Minibinder substitutions against a DUF4878 domain

The site on this DUF4878 domain-containing protein, from an unclassified Bacteroidota, mixes nonpolar patches with asparagines, lysines and arginines across strands, helices and loops. A binder has to cover the nonpolar surface while accommodating the polar groups beside it. All structures and binding outcomes here are predictions from modeled complexes, not measurements.

Target: MFCNVSFAQEANDVINQFFKTYEGKGYEAGVDYLLSTNKKMQSDSMQTANIKNLFKASVSEAGNYSGNELIKKEEVSASLIKYTYLLKYENDPINVILILYKAKDKWSAYNINCYKYINEEARNQPRSMPNMLRQSLRR

Starting binder, a two-helix design of 83 residues: NEEEKEEREEMMKIIKQMQDILRLMYEELQDMELEIILELSEADEEDKEELEEELEMVREMMQILLQMFTILFEMHEELKKMQ

Modelled complex:
Amino acid sequence: MFCNVSFAQEANDVINQFFKTYEGKGYEAGVDYLLSTNKKMQSDSMQTANIKNLFKASVSEAGNYSGNELIKKEEVSASLIKYTYLLKYENDPINVILILYKAKDKWSAYNINCYKYINEEARNQPRSMPNMLRQSLRR
Amino acid sequence: NEEEKEEREEMMKIIKQMQDILRLMYEELQDMELEIILELSEADEEDKEELEEELEMVREMMQILLQMFTILFEMHEELKKMQ
């Protein structure tokens, strides 16, 4: 047995190891841990770089880190869960989205996002485009 | 060269604003992908083809937004080096 991924029997185990790694070794190491749970994603060097750049763009001017806090847990199904965490930085509140998936008996990172909080008016402008696209696809 | 410095700082600010918009759009697409995945799990066979086409399009849009974000990120890093 080589790492905590071998023992990730629950989604929370992946989350806990991510934050342990993030807080001990930084965001690149935390992302590397998440990628280790998803062989397809790990092997895609462009996607890997893009994910790390999302974090770097969010945290590089955020100041000192003081912790994390669960904002929301959305169970799409028993095997697909979206977690929204607040990263508490001195200068910025930062949202981390962790989508985890259990295909058989292990949880893996399915998708990841990271961004700074913005107000509702700025948030509403980009939200109309995806909804309008979905409607144009006639669903 | 204060004029050139002010122009770089203004451009960097605009790039950051564009990055923020792209990341929010990406989250909206993430939510849409999850909704379509759930709909597929509950769909009758006659509805699955349309949902699978929608899912593919959402995934393609997500890939494009990540590529656009990376381009803007690299532009910002290049301008930052000129500081």
């Amino acid at each position: 047995m080589f790492c905590n991924v071998s023992f990730a029997q629950e989604a929370n185990d992946v989350i806990n190891q991510f934050f342990k790694t993030y807080e001990g070794k930084g965001y690149e190491a935390g992302v590397d841990y998440l990628l280790s749970t998803n062989k397809k994603m790990q092997s895609d060097s462009m996607q890997t770089a893009n994910i790390k750049n999302l974090f770097k763009a969010s945290v590089s001017e955020a100041g000192n880190y003081s912790g994390n806090e669960l904002i929301k847990k959305e169970e799409v199904s028993a095997s697909l869960i979206k977690y929204t965490y607040l990263l508490k930085y001195e200068n910025d509140p930062i949202n981390v989205i962790l989508i985890l998936y259990k295909a058989k008996d292990k949880w893996s990172a399915y998708n990841i996002n990271c961004y700074k909080y913005i107000n509702e008016e700025a948030r509403n402008q980009p939200r109309s485009m995806p909804n309008m696209l979905r409607q144009s696809l006639r669903r | 060269n204060e004029e050139e410095k002010e122009e770089r700082e203004e451009m960097m600010k605009i790039i950051k604003q564009m990055q923020d918009i792209l990341r929010l759009m990406y989250e909206e697409l993430q939510d849409m992908e999850l909704e379509i995945i759930l709909e597929l799990s509950e769909a009758d066979e006659e509805d699955k083809e349309e949902l699978e086409e929608e899912l593919e399009m959402v995934r393609e849009m997500m890939q494009i937004l990540l590529q656009m974000f990376t381009i803007l990120f690299e532009m910002h890093e290049e301008l930052k080096k000129m500081q």

Each trial alters the template, meaning the best binder so far. Substitutions always refer to the binder, and the partners they touch belong to the target.

Trial 1 is F73Q + E77R, in the binder's second helix. F73 rests against target N53, K56 and A57, and E77 grazes K56. The pair is predicted to weaken binding greatly. The model cannot place the binder reliably, so new contacts are unknown. Losing the nonpolar ring or bringing a positive charge near K56 could each be responsible.

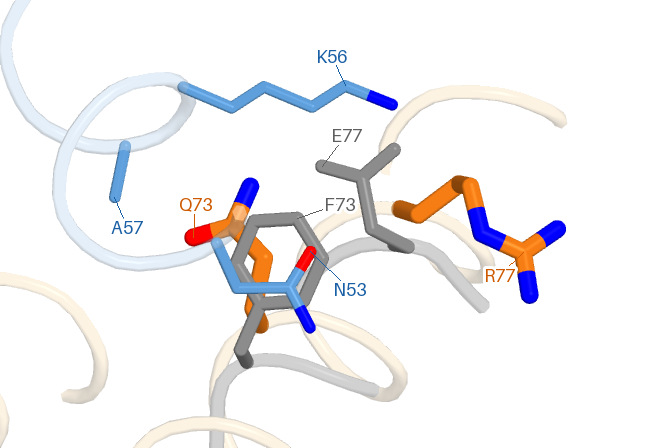
F73Q + E77R with target N53, K56 and A57, showing old side chains in gray, new ones in orange and target residues in blue. Dashes in these pictures mark polar contacts in a single prediction; a bond that most other predictions lack is treated as absent in the text.

Trial 2, E33A + F73K, replaces the same ring along with first-helix E33, which lies against target Y110 and hydrogen-bonds to it. Predicted binding weakens. A33 has no lasting partner, and K73 touches only N53. Reduced coverage at either position could explain this, and a lysine may be unwelcome near target K56.

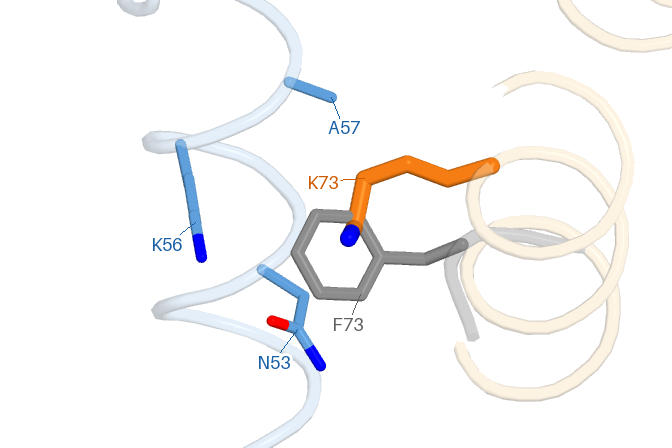
F73K with target N53, K56 and A57.

In trial 3, D31R replaces a first-helix aspartate that forms a salt bridge with target K82. Binding is predicted to weaken sharply, and no dependable arrangement of the complex emerges. The charge reversal probably turns an attraction to K82 into repulsion.

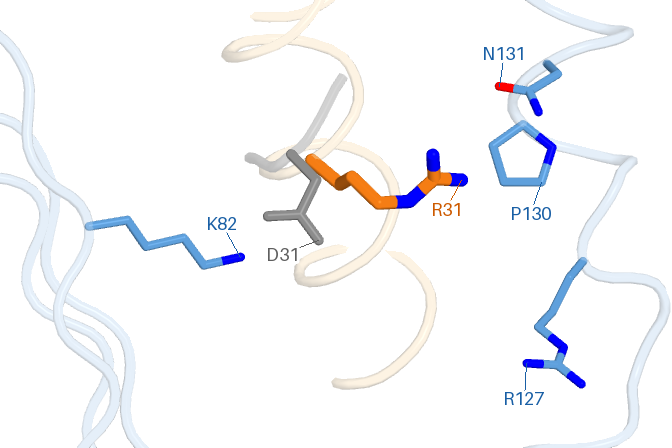
D31R with target K82, R127, P130 and N131.

Trial 4, D31E + E77D, lengthens the acid paired with target K82 and shortens the one grazing K56. The prediction is much weaker binding, again with the binder's placement uncertain. Both charges are preserved, so side-chain reach may matter, though the effect cannot be assigned to either position.

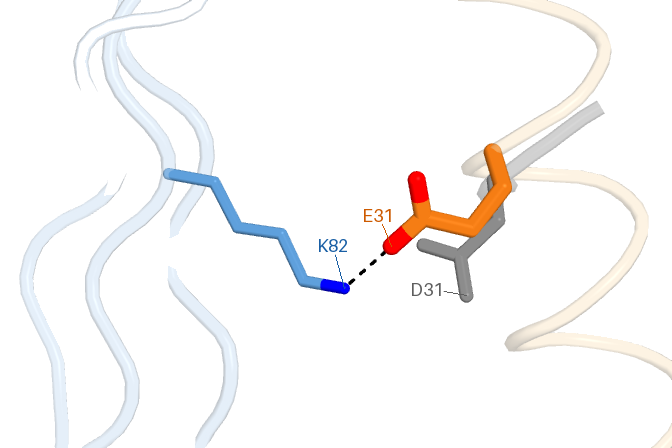
D31E with target K82.

Trial 5 makes L34V in the first helix, where leucine nestles among target V76, L80, K82 and I99. This is predicted to weaken binding. Valine keeps the nonpolar partners but misses K82, which also loses its salt bridge to binder E27. The shorter side chain likely fills this patch of sheet less well.

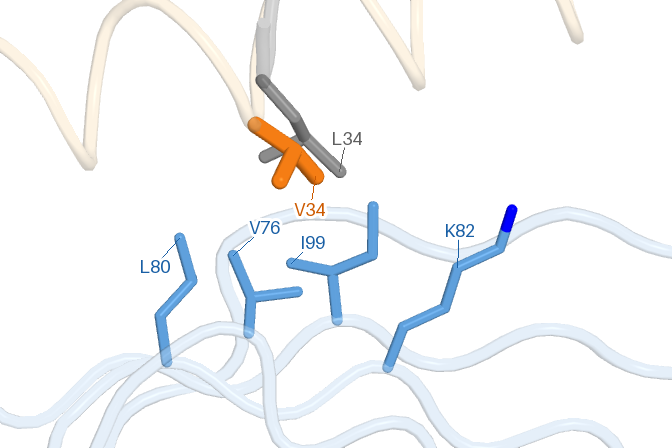
L34V with target V76, L80, K82 and I99.

Trial 6 is M57E + M62Q, in the second helix. M57 lies against target L137, and M62 only brushes N111. Together they are predicted to strengthen binding greatly, and this design becomes the template. E57 forms a salt bridge with target R139, Q62 hydrogen-bonds to N111, and binder I21 and M25 gain contacts along the target helix bearing M129 and L133. Polar residues may suit these surroundings better than methionines, but neither substitution can be credited alone.

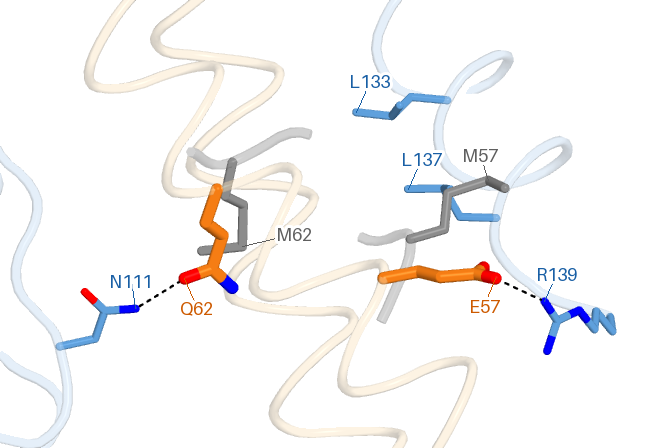
M57E + M62Q with target N111, L133, L137 and R139.

Trial 7 combines E35R + E54D. First-helix E35 pairs with target R134 and R138, while second-helix E54 pairs with R138 and touches R139. Weaker binding is predicted. R35 puts a positive charge beside R138, and D54 has no steady partner. Both changes plausibly undo the charge matching around these arginines.

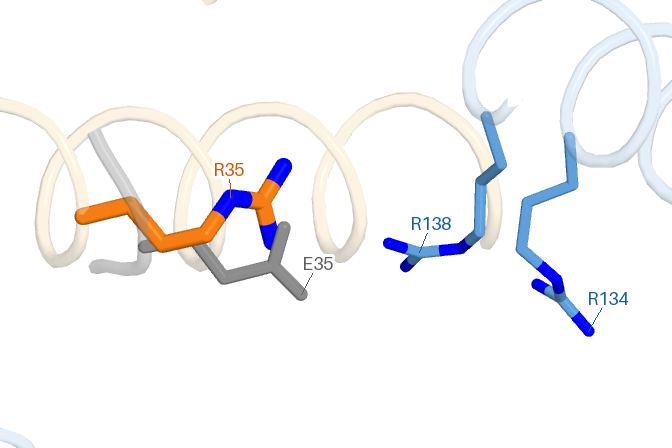
E35R with target R134 and R138.

In trial 8, E27S + F69Y, first-helix E27 starts against target I97 and Y115, and second-helix F69 against L54 and A57. The combination is predicted to weaken binding. S27 keeps Y115 and hydrogen-bonds to R123 but loses I97, while Y69 loses A57. Poorer nonpolar coverage at either position may be the cause.

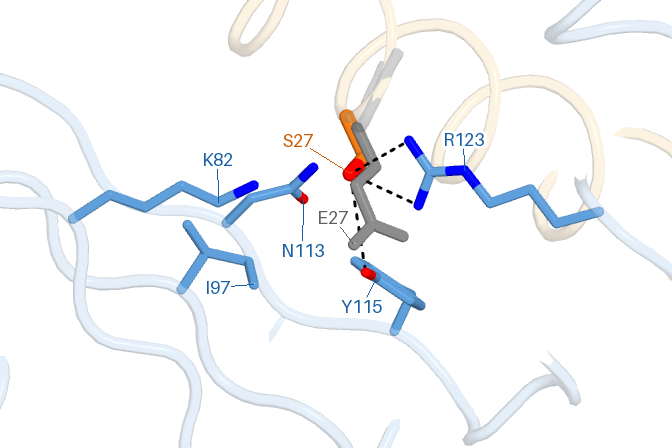
E27S with target K82, I97, N113, Y115 and R123.

Trial 9 is Q30M. This first-helix glutamine touches target I99 and hydrogen-bonds to N111 and the I112 backbone. Predicted binding is essentially unchanged, and the template stays. Methionine spreads over I97, I99, N111 and N113, so added packing may offset the lost hydrogen bonds.

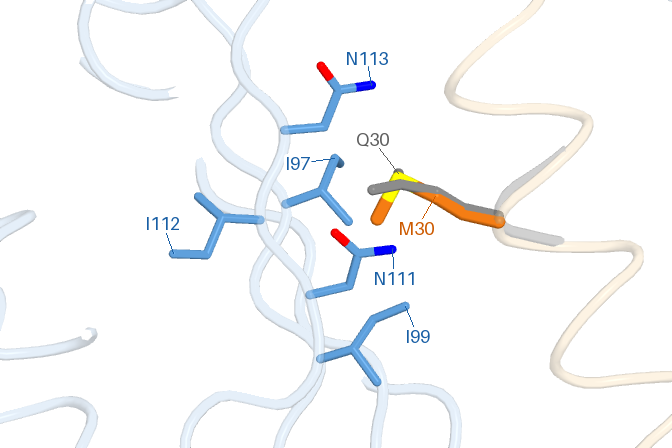
Q30M with target I97, I99, N111, I112 and N113.

Trial 10, E33Q + E50Q, neutralizes the acid hydrogen-bonded to target Y110 and a second-helix acid that skims R139. Binding is predicted to stay about level, so neither is kept. Q33 still lies against Y110 but hydrogen-bonds to N111, and Q50 remains marginal. Neither charge appears essential.

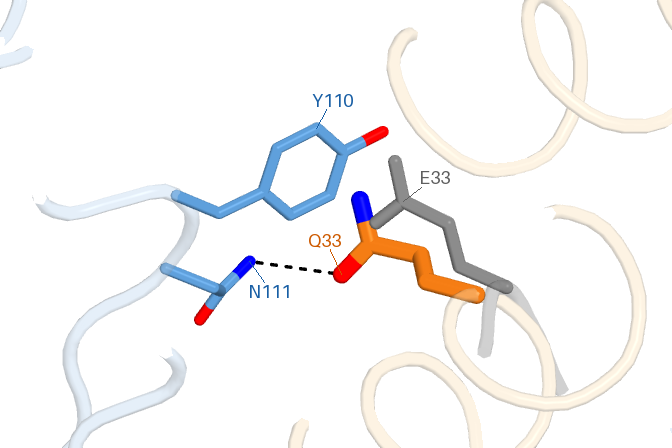
E33Q with target Y110 and N111.

Trial 11 makes L29I, at a first-helix leucine touching target L133. It makes little difference to predicted binding and is not adopted. Isoleucine also meets L133, which apparently accepts either shape.

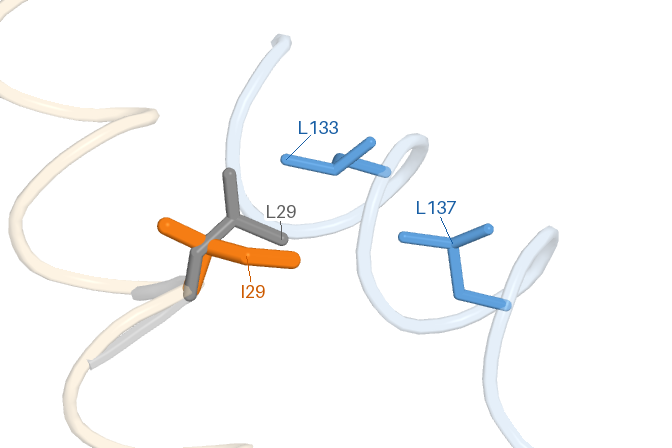
L29I with target L133 and L137.

Trial 12, L29I + F73L, repeats that change beside target L133 and replaces the ring lying over N53, K56 and A57. Predicted binding holds steady, leaving the template in place. I29 keeps L133, and L73 keeps N53 and A57. Since L29I alone is neutral, leucine seems an adequate nonpolar substitute for the ring.

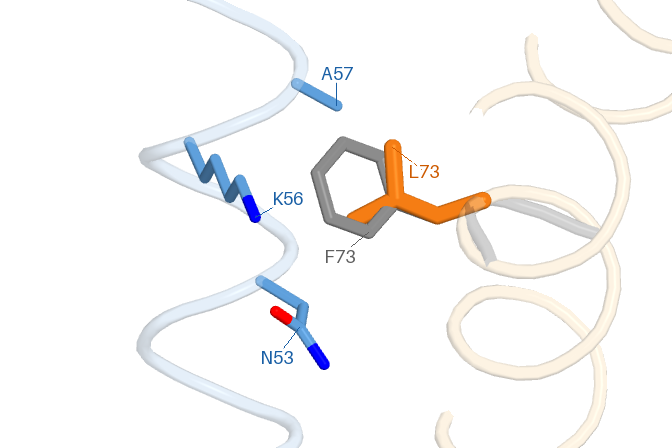
F73L with target N53, K56 and A57.

In trial 13, E57D shortens the glutamate paired with target R139. No real change in binding is predicted, and E57 stays. Aspartate loses the salt bridge and merely brushes L137, which suggests that this bridge is not the main source of the gain in trial 6.

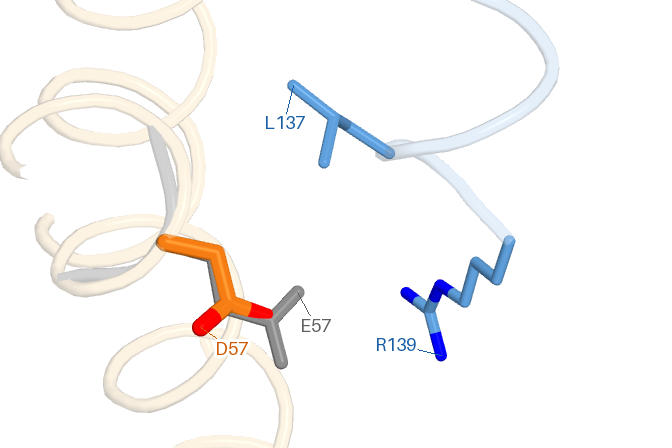
E57D with target L137 and R139.

Trial 14 is Y26K. The first-helix tyrosine hydrogen-bonds to target N111 and rests on N113. The substitution is predicted to weaken binding severely. Lysine keeps both contacts and adds a hydrogen bond to the I112 backbone, so the contacts do not explain the result. The ring's broad, rigid shape may be what matters.

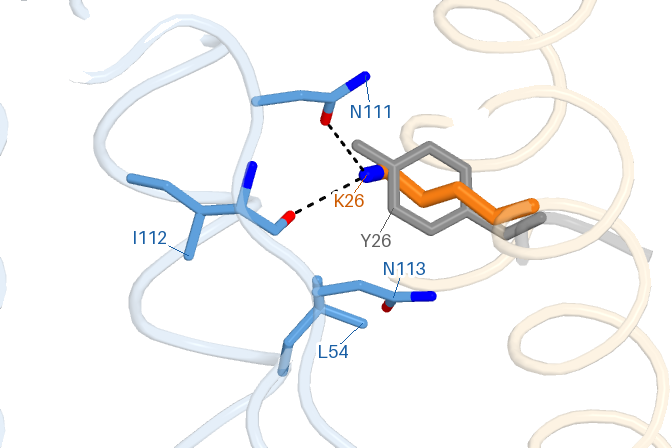
Y26K with target L54, N111, I112 and N113.

Trial 15 introduces I37Y + K80Y. First-helix I37 touches target L80 and Y110, and second-helix K80 forms a salt bridge with target E61. Binding is predicted to weaken. Y37 keeps L80 but trades Y110 for Y101, while Y80 hardly reaches E61. Either the bulkier residue at 37 or the lost charge pair could account for it.

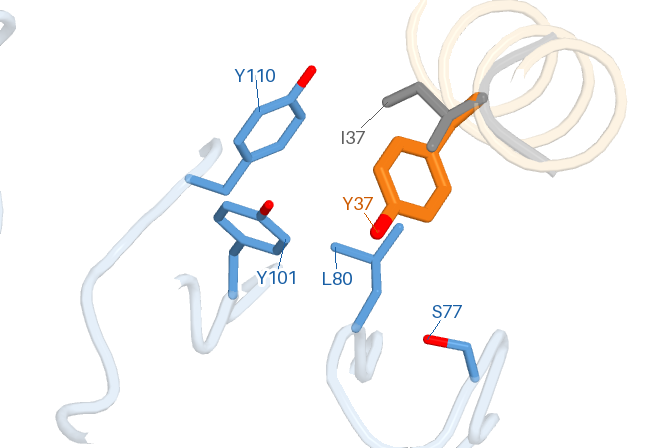
I37Y with target S77, L80, Y101 and Y110.

Trial 16 makes L66M, where the second helix meets target N50 and L54. This is predicted to strengthen binding, and it joins the template. Methionine has the same partners, but binder K16 and R23 gain hydrogen bonds to the backbone of target A57 and L54, respectively. Its flexibility may let the binder settle better against this helix, even though binder Q62 and K80 lose their links to target N111 and E61.

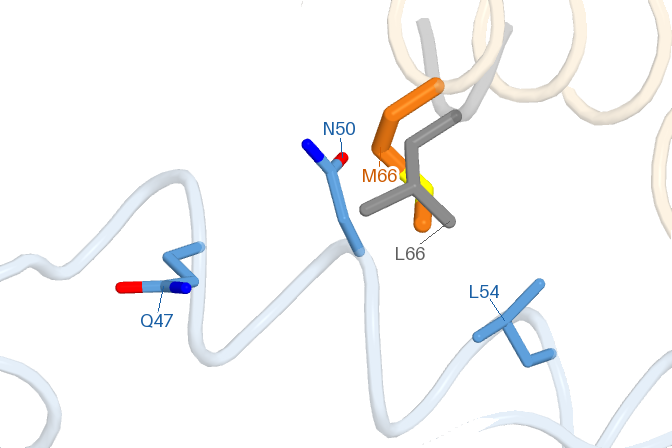
L66M with target Q47, N50 and L54.

Trial 17 is Q30M + M32E, in the first helix. Q30 touches target I99 and hydrogen-bonds to N111, N113 and the I112 backbone, while M32 lies along R134, L137 and R138. The pair is predicted to weaken binding. M30 packs as in trial 9, but E32 finds no stable partner despite the nearby arginines. Q30M was neutral on the earlier template, so losing the nonpolar contacts of M32 is the likelier cause.

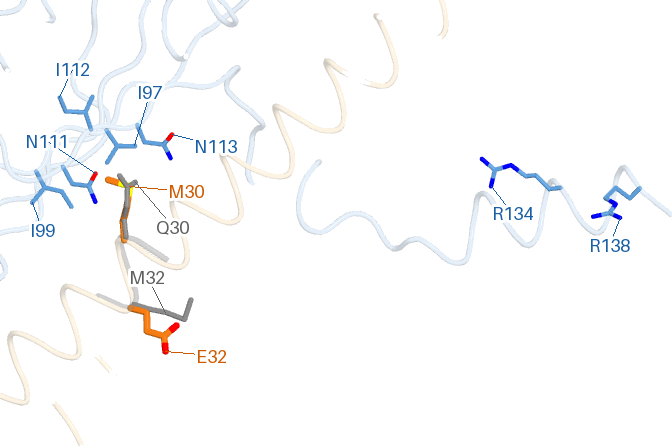
Q30M + M32E with target I97, I99, N111, I112, N113, R134 and R138.

In trial 18, Y26N replaces the tyrosine that meets target N111 and N113. A large weakening of binding is predicted. Asparagine makes no sustained target contact, and binder K16 and R23 lose their backbone hydrogen bonds to target A57 and L54. Taken with Y26K, this suggests that hydrogen-bonding ability cannot stand in for the ring.

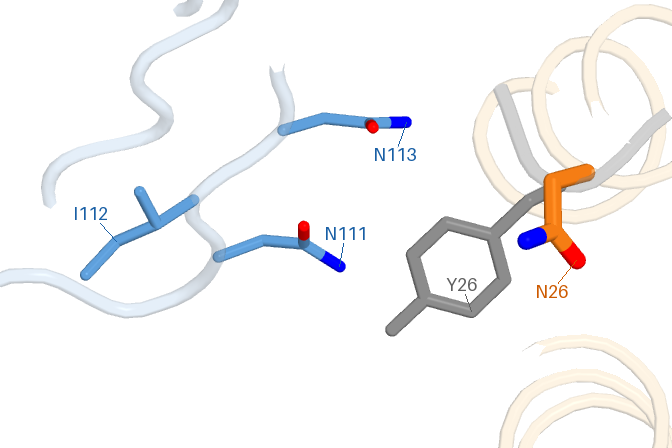
Y26N with target N111, I112 and N113.

The best design overall carries M57E + M62Q + L66M. Its interface is modeled with confidence, and it is predicted to bind much more strongly than the starting binder.

Final binder: NEEEKEEREEMMKIIKQMQDILRLMYEELQDMELEIILELSEADEEDKEELEEELEEVREMQQILMQMFTILFEMHEELKKMQ

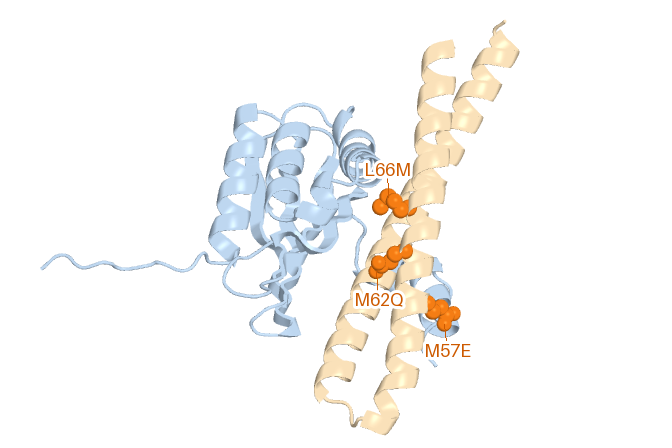
The final complex, with the target in pale blue, the binder in pale orange and side chains that differ from the start as orange spheres.

Against the target's sheet, the predictions favor binder Y26 at N111 and N113, D31 beside K82, and leucine over valine at 34. Binder position 30 accepts glutamine or methionine, and 33 accepts glutamate or glutamine. Against the target helix bearing L54, they favor methionine at binder 66 and phenylalanine or leucine at 73, with binder R23 hydrogen-bonding to the backbone. Near the target's C-terminal arginines, they favor nonpolar M32 alongside acidic E35 and E54, although that evidence comes from paired substitutions. Binder E57 and Q62 are favored together, yet neither has a steady target contact in the final model.

The predictions argue against replacing the ring at binder 26 with lysine or asparagine, facing target lysines and arginines with positive charges, and shrinking nonpolar side chains or making them polar where they cover the target at 32, 34 and 73.